# Mutating a minibinder against CheW

The target was chemotaxis protein CheW from Eubacterium.

Target sequence: MEFKPVVFRIGKEEYGVDINVVRGIEKVMQVVPVPNANRIIKGIINLRGSIIPICSLRRKFGKEDIPYNEDTKFIIVKTETLSIGLEVDSVGDIQNVEENNIFPVPGILVSEDTEYYKNILNVNGRLIVMLDVDKLLKEEEMKALQKTVESL

Starting binder sequence: QKEYKLEENFKKMKKYFKKFMKKEKKFYKFSGGGDHDDDDDDDDKKDFQYYRIIYKIIQILFRRRKNGNHKKLNKIIKKFIKFLKKFLESQ

Predicted starting complex, target first:
């Protein structure tokens, strides 16, 4: 099976999401804080009239925030519930990945910290962890976020 | 004290993985590196890549250990050490 990731970096680590869930890649803009219980959600942006919550993947991965710079991007993804923006350190090249380089998440690694890992890609010695955008937040957190966005 | 155990087991895992890497190098030497075109060798290469993937992901999780679940990560590391030991004994 052939696979097209949108690849990005958080620190030294490479991750990806399926291009089919990506709505766009945006330069950073001012994030307006909103009341919420989950610190991973930095706030919202107004993207051409649409209210998009911004999810910090650095915070999700237990890393400290860094200042925005010219490489910082928001990857807009569509989940089953709503569109969200993933704040990432930089975006890399998109390549087709052949089935021989696509691996399932090893069973030994299944835990709370890896439940949102979808697949592992090995591209010329580079390890890329594919994320399931629908599992980045708990269901109740997604629904609460959806309600917040709808109230704006 | 729990962080002690995690670091100690991580170091132990690295030692076993180093031995694993030496076995992988021998395997590729016997396979006549680069002088074959059969698909059967692809399955063996996937097996070595599987262990390398586990090791790399454990390294990622170890770097996050300040904010991660130390008990679960330590358990994963211990299981991987057992896998590496079994692999090394079967070779």
């Amino acid at each position: 099976m052939e696979f097209k990731p949108v690849v990005f970096r958080i620190g030294k680590e490479e991750y990806g999401v399926d291009i089919n869930v990506v709505r766009g890649i945006e330069k950073v803009m001012q994030v307006v804080p909103v009341p919420n219980a989950n610190r991973i959600i930095k706030g919202i942006i107004n993207l051409r009239g649409s209210i998009i919550p911004i999810c910090s993947l650095r915070r999700k991965f237990g890393k400290e925030d860094i200042p925005y710079n010219e490489d910082t991007k928001f990857i807009i993804v569509k989940t089953e519930t709503l569109s969200i923006g993933l704040e990432v350190d930089s975006v890399g090249d998109i390549q087709n990945v052949e089935e021989n380089n696509i691996f399932p998440v090893p069973g030994i690694l299944v835990s709370e910290d890896t439940e949102y890992y979808k697949n592992i890609l090995n591209v010329n010695g580079r390890l890329i962890v594919m994320l399931d955008v629908d599992k980045l937040l708990k269901e109740e957190e997604m629904k609460a976020l959806q309600k917040t966005v709808e109230s704006l | 004290q729990k962080e002690y155990k995690l670091e100690e087991n991580f170091k132990k895992m690295k030692k076993y993985f180093k031995k694993f890497m030496k076995k992988e190098k021998k395997f590729y030497k016997f396979s006549g590196g680069g002088d074959h075109d059969d698909d059967d060798d692809d399955d063996d290469k996937k097996d070595f890549q599987y262990y390398r993937i586990i090791y790399k992901i454990i390294q990622i999780l170890f770097r996050r250990r300040k904010n991660g679940n130390h008990k679960k990560l330590n358990k994963i590391i211990k299981k991987f050490i057992k896998f590496l030991k079994k692999f090394l004994e079967s070779q």

Every structure and outcome here reflects a computational prediction of the interface, not a laboratory measurement.

## 1. L61->V and K79->I

The first variant combined L61->V in helix 2 with K79->I in helix 3, and predicted binding was weaker. Binder L61 had rested against target T114, whereas the shorter valine only grazed T114 and D113. Binder K79 and F83 had both touched target I108, and neither position now did. Lost packing probably contributed, although either mutation could have been responsible. The starting design remained the template.

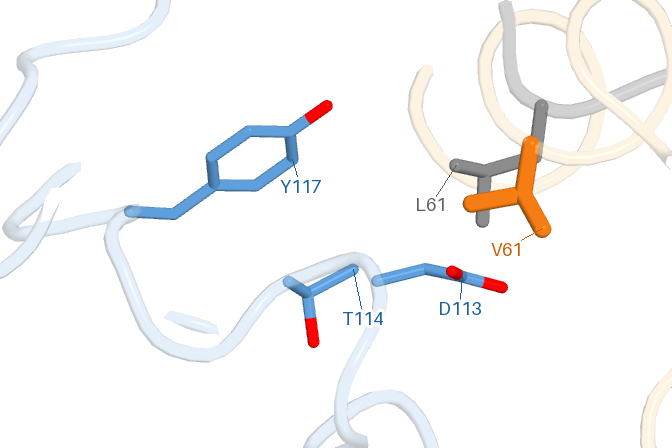
L61->V near target D113, T114 and Y117, with the old side chain in gray, the new one in orange and target residues in blue. The close-ups each come from a single predicted structure, whose polar contacts are dashed; some don't hold up in repeat predictions, and the text doesn't count them.

## 2. F30->E and I54->T

Together, F30->E in helix 1 and I54->T in helix 2 were predicted to be beneficial. Binder position 30 had no lasting contact with the target before or after. T54 kept isoleucine's contacts with target P106, I108 and L109, while binder I58 newly reached L109. Threonine is branched like isoleucine but smaller, and may have let the helix settle against this nonpolar patch, though its effect was not isolated. Both mutations entered the template.

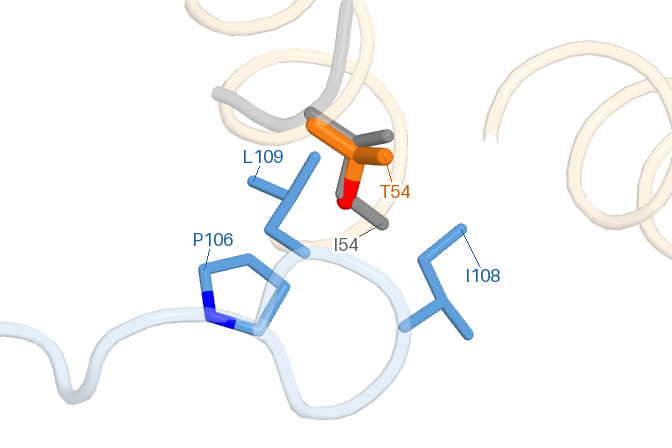
I54->T beside target P106, I108 and L109.

## 3. L61->M and R63->M

Predicted affinity decreased with L61->M and R63->M, both in helix 2. Binder M61 gave up leucine's contact with target T114 and merely brushed L109. Binder R63 had formed a salt bridge with target E13, but the uncharged M63 found no regular partner. Either loss could explain the result, and the template was unchanged.

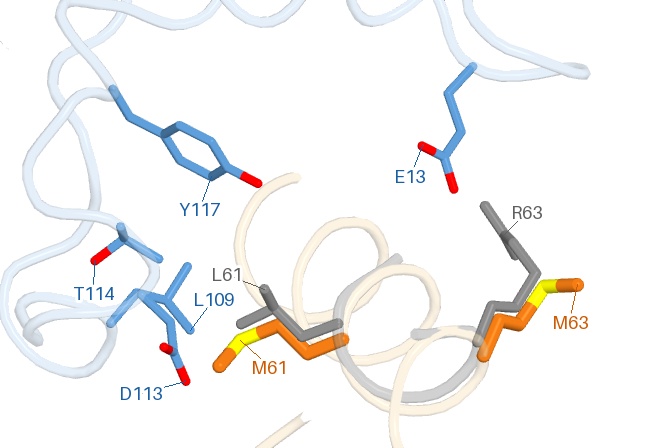
L61->M and R63->M with target E13, L109, T114 and Y117.

## 4. Y50->R and R63->L

The helix 2 pair Y50->R and R63->L had a negative predicted effect. Binder Y50 had lain against target P106, a common pairing of aromatic and proline rings, and arginine did not maintain the contact. Binder L63, like the methionine before it, lost the salt bridge to target E13. Both positions thus disengaged from the target, and neither mutation was kept.

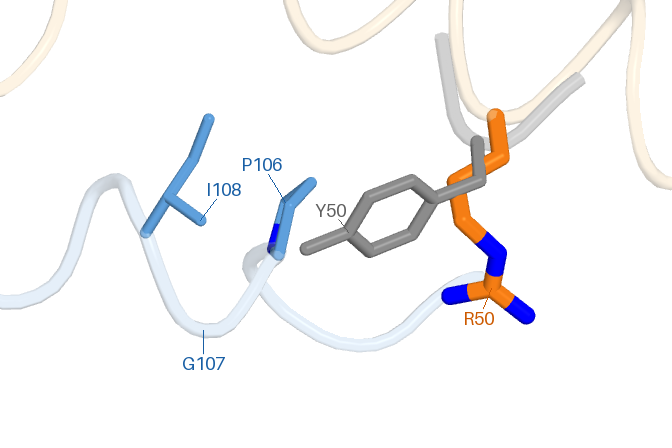
Y50->R near target P106, G107 and I108.

## 5. I60->T and F80->L

With I60->T in helix 2 and F80->L in helix 3, predicted binding was much weaker. Binder position 60 still touched target E13, and position 80 still touched target I108. In the loop between these helices, binder N67 lost its packing and hydrogen bond with target G62. The smaller side chains may have buried less nonpolar surface, but the contacts did not explain so large a decline. The variant was discarded.

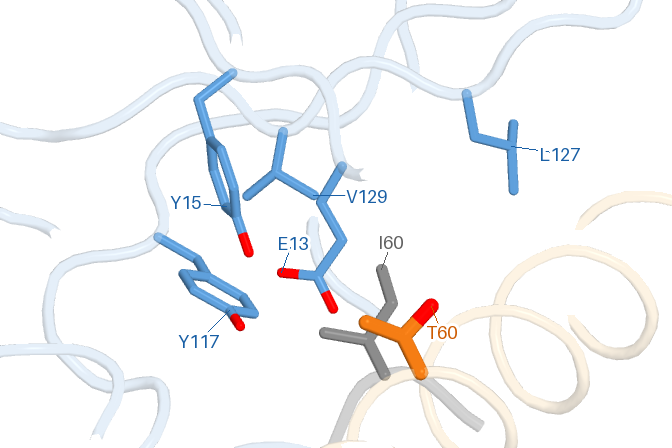
I60->T among target E13, Y15, Y117, L127 and V129.

## 6. I57->F

The single mutation I57->F in helix 2 was predicted to be strongly deleterious. Isoleucine had fitted against target L109 and I120, and phenylalanine additionally reached P106, Y117 and V129. However, binder I58 lost target L109, and binder R64 lost its salt bridge to target E13. The ring was probably too bulky for this site, gaining neighbors at the expense of the helix's overall fit. The template retained I57.

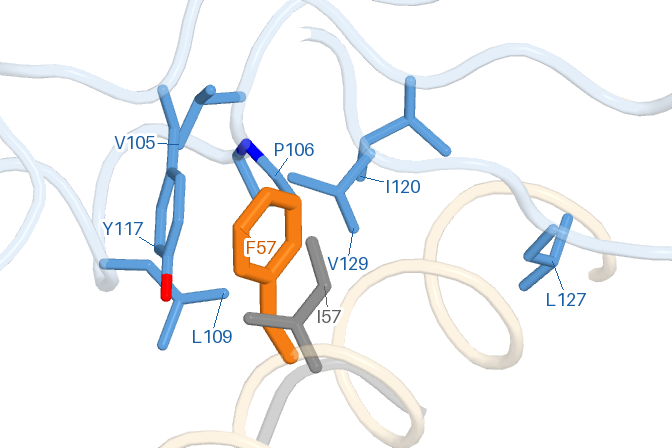
I57->F among target P106, L109, Y117, I120 and V129.

## 7. T54->E and R64->H

Introducing T54->E and R64->H into helix 2 decreased predicted affinity. Binder E54 still met target P106, I108 and L109, but placed a charge beside these nonpolar residues. In the template, R64 formed a salt bridge with target E13, donated hydrogen bonds to Y15 and Y117, and leaned on target F61. Histidine kept only the F61 contact, while binder N67 shifted its hydrogen bonding from the backbone of target G62 to that of R59 and K60. Either mutation could have been costly, and neither was adopted.

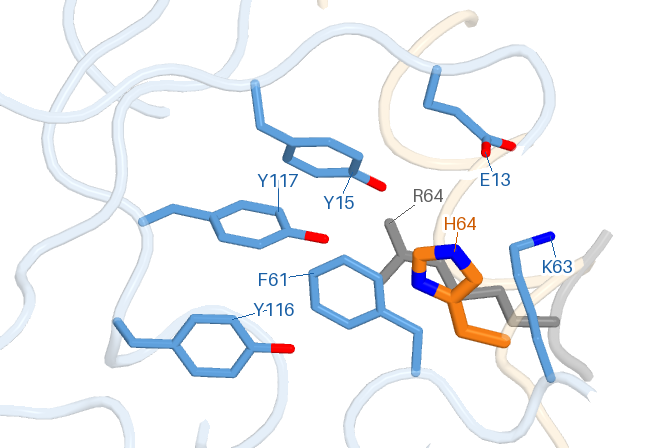
R64->H with target E13, Y15, F61 and Y117.

## 8. Y50->H and K66->L

The predicted effect of Y50->H in helix 2 and K66->L in the following loop was negative. Histidine preserved the contact with target P106, and leucine reached target D113 where lysine had lacked a stable partner. Binder R64 gained a hydrogen bond to target Y116, but binder N67 parted from target G62. These mixed changes pointed to no single cause, and the template stayed as it was.

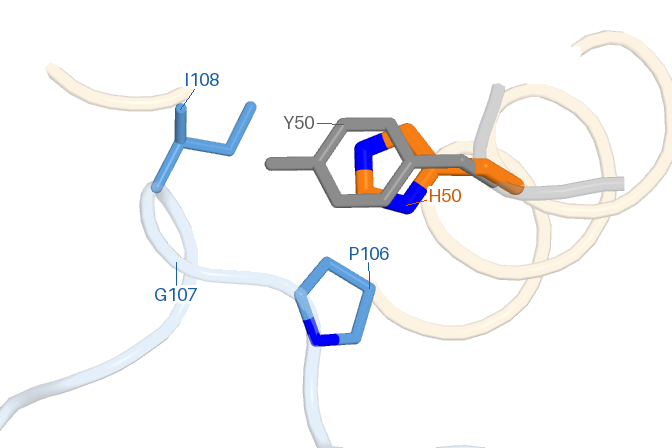
Y50->H beside target P106, G107 and I108.

## 9. R64->S and F80->A

A variant carrying R64->S in helix 2 and F80->A in helix 3 showed weaker predicted binding. Serine still touched target F61 but lost the bonds to E13, Y15 and Y117, presumably for lack of reach. Alanine only skimmed target I108, where phenylalanine had offered a broad nonpolar face. Binder I57 gained contact with target Y117, while binder N67 lost its hydrogen bond to target G62. The mutations were not carried forward.

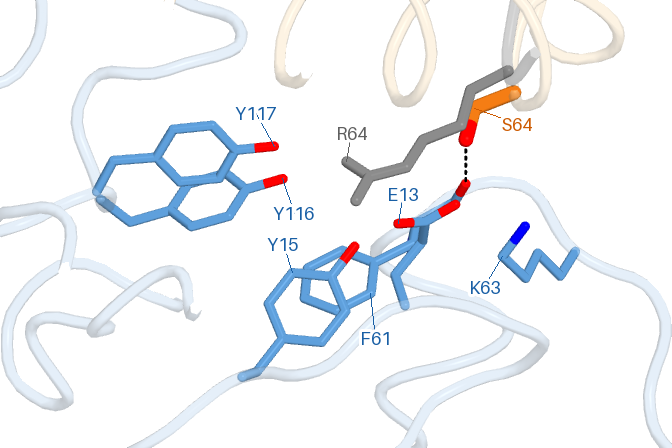
R64->S near target E13, Y15, F61 and Y117.

## 10. Q1->N and K2->I

At the binder's amino terminus, Q1->N and K2->I were predicted to be neutral. Neither position engaged the target before or after mutation, which probably explained why even removing a charge made little difference. The template was left unchanged.

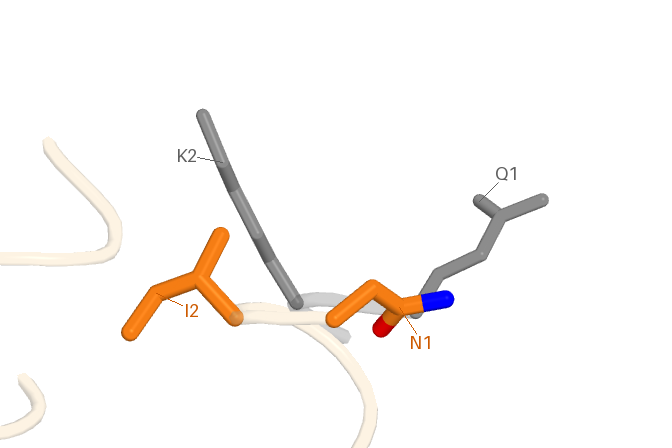
Q1->N and K2->I, with no target residue close enough to be drawn.

## 11. T54->I and R64->F

Predicted affinity decreased sharply when the reversion T54->I was combined with R64->F in helix 2. Binder I54 touched target P106 and L109 but not I108. Phenylalanine stayed against target F61, yet had no polar group to offer E13, Y15 or Y117. Binder N67 also lost its hydrogen bond to target G62. As with histidine and serine, the F61 contact alone seemed insufficient at binder position 64, although the reversion may have shared the cost. Both mutations were dropped.

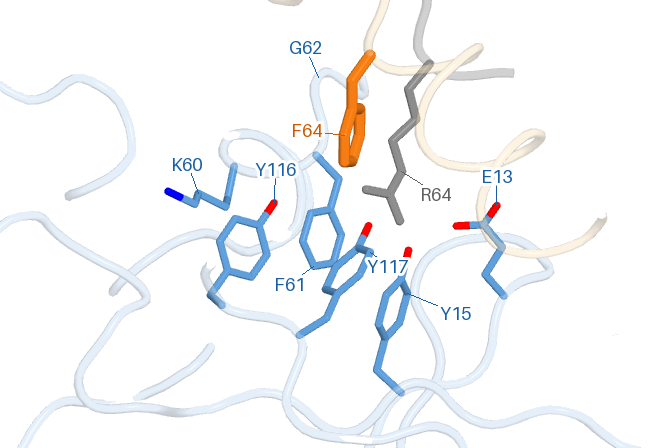
R64->F with target E13, Y15, F61, G62 and Y117.

## 12. N67->A

The loop mutation N67->A left predicted binding essentially unchanged. Alanine remained against target G62 but could not replace asparagine's hydrogen bond to its backbone. That bond therefore appeared dispensable, making its loss an unlikely explanation for the earlier declines. The template kept N67.

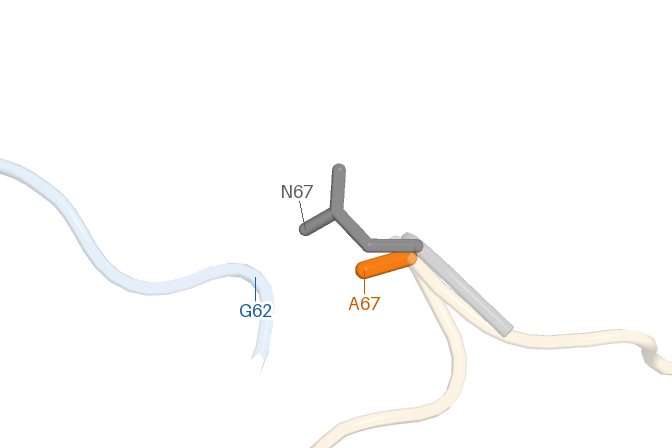
N67->A beside target G62.

## 13. T54->A and K72->V

The combination of T54->A in helix 2 and K72->V in helix 3 was predicted to be deleterious. Alanine kept target P106 but no longer reached I108 or L109, suggesting that it was too small to cover the patch. Binder K72 had only glanced off target S111 and E112, and valine lightly met S111 alone. The salt bridge from binder R64 to target E13 also disappeared. Neither mutation was tested separately, and neither joined the template.

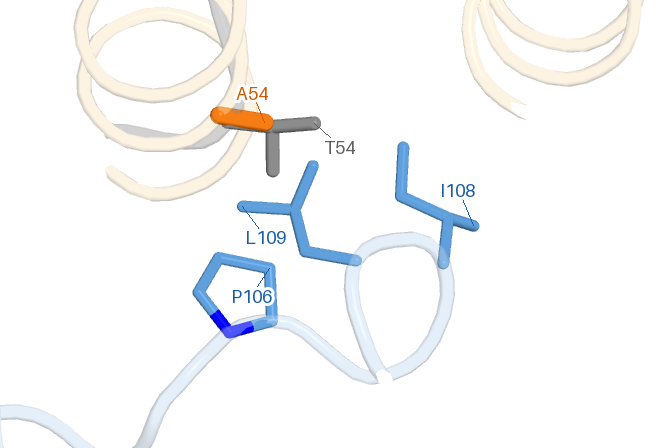
T54->A near target P106, I108 and L109.

## 14. R52->Y and R64->Q

With R52->Y and R64->Q in helix 2, predicted binding was stronger. Binder R52 had made no consistent contact, whereas tyrosine formed a hydrogen bond to the backbone of target G125. Glutamine gave up the bonds to target E13 and Y117, but kept the F61 contact and the Y15 hydrogen bond. Elsewhere, binder T54 lost target I108, and binder N67 lost its hydrogen bond to target G62.

Histidine, serine and phenylalanine at binder position 64 had all lost the bond to target Y15, so it may have mattered more than the salt bridge. The gain itself could have come from either mutation, and both passed into the template.

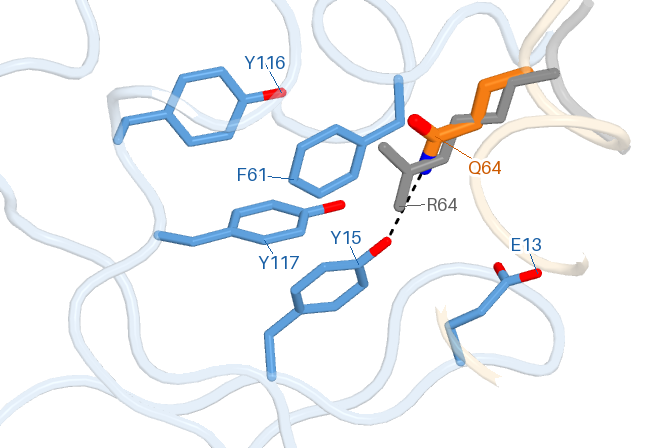
R64->Q among target E13, Y15, F61 and Y117.

## 15. G68->L

Predicted affinity increased with G68->L, in the loop between helices 2 and 3. Glycine had scarcely met target D113, whereas leucine supplied a side chain to lie against it. Binder T54 regained target I108, and binder R63 added packing with target E13, though it also approached the positive charge of target K63. Leucine may have helped by covering more surface or by restraining a flexible loop. This variant became the template.

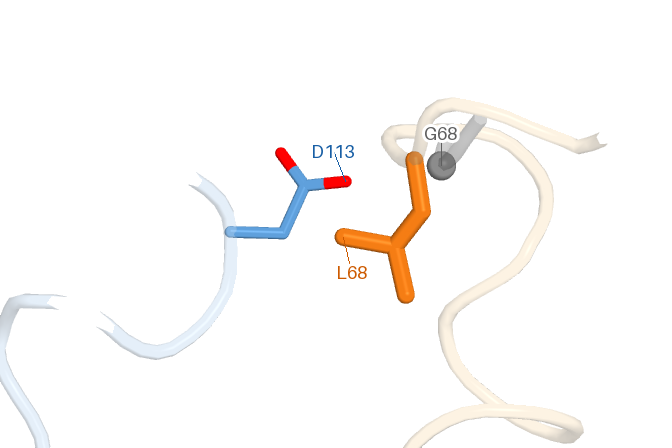
G68->L beside target D113.

## 16. K2->I and H36->D

The predicted effect of K2->I in helix 1 and H36->D in the loop after it was negligible. Neither the old nor the new side chains held a contact with the target, consistent with tolerance of charge changes at these sites. The mutations were not retained.

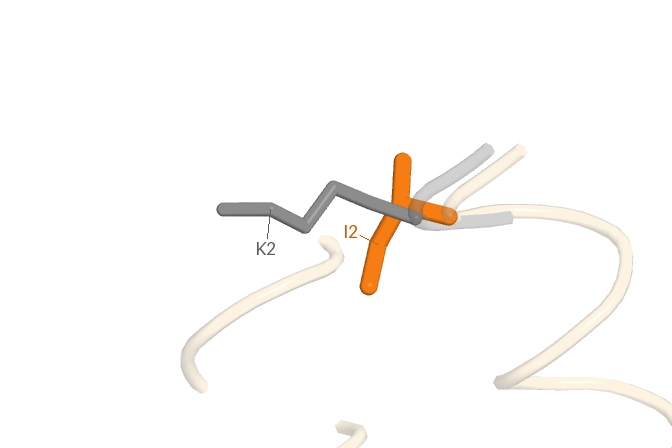
K2->I, with no target residue near enough to be shown.

## 17. I60->H and L61->F

The adjacent helix 2 mutations I60->H and L61->F had a strongly negative predicted effect. In the template, I60 lay against target E13, and L61 against target T114 and Y117. The variant could not be placed reliably on the target, so its contacts could not be interpreted. Neighboring rigid rings might have crowded the interface, but this remained conjecture. The template was kept.

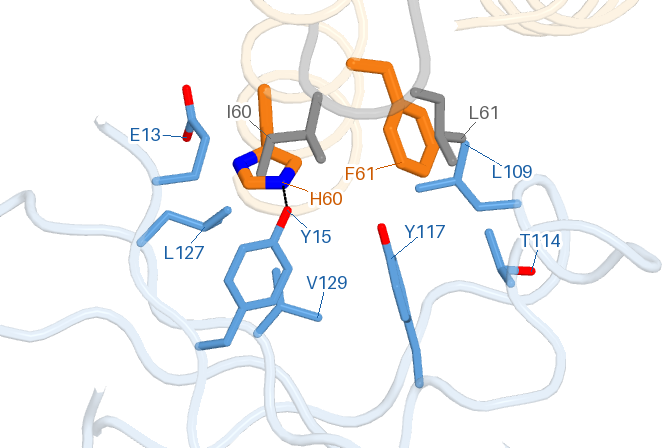
I60->H and L61->F with target E13, Y15, T114 and Y117.

## 18. L61->E

On its own, L61->E in helix 2 made predicted binding far weaker. Glutamate exchanged leucine's packing against target T114 and Y117 for a hydrogen bond to Y117, and binder K72 gained a salt bridge to target D113. Meanwhile, binder T54, I58 and R63 lost their packing with target I108, L109 and E13, respectively. The new polar bonds probably could not repay the lost packing and the cost of partly burying a charge. L61 stayed in the template.

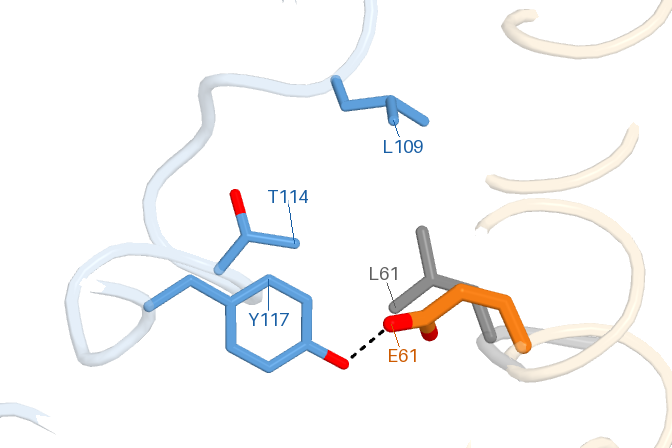
L61->E near target L109, T114 and Y117.

## The final design

The best design was variant 15, which carried F30->E, R52->Y, I54->T, R64->Q and G68->L. Its predicted binding was far stronger than that of the starting design, and its interface was modelled with confidence.

Final binder sequence: QKEYKLEENFKKMKKYFKKFMKKEKKFYKESGGGDHDDDDDDDDKKDFQYYYITYKIIQILFRQRKNLNHKKLNKIIKKFIKFLKKFLESQ

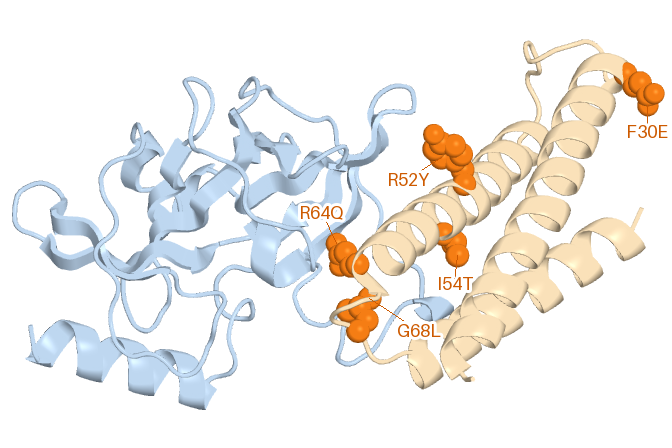
The final complex, with the target in pale blue, the binder in pale orange and side chains that differ from the start as orange spheres.

## What the predictions favored against CheW

The predictions favored a closely fitting, largely nonpolar face on helix 2. Binder I53, I57 and I58 together covered target F103, P106, L109, I120 and L127, with binder Y50 on P106 and F80, from helix 3, on I108. Single mutations gave the clearest preferences: isoleucine over phenylalanine at binder position 57, leucine over glutamate at 61, and leucine over glycine at 68, beside target D113.

Paired mutations gave more tentative support to threonine at binder position 54, isoleucine at 60, and large aromatic rings at 50 and 80. They also favored polar groups able to reach specific partners: binder Y52 to the backbone of target G125, R63 to target E13, and Q64 to target Y15.

The changes to avoid, according to these predictions, were extra bulk at binder position 57, a negative charge at 61, and rings at 60 and 61 together, and probably any side chain at 64 unable to bond with target Y15. New contacts were no guarantee of higher predicted affinity, particularly when existing packing along helix 2 was lost.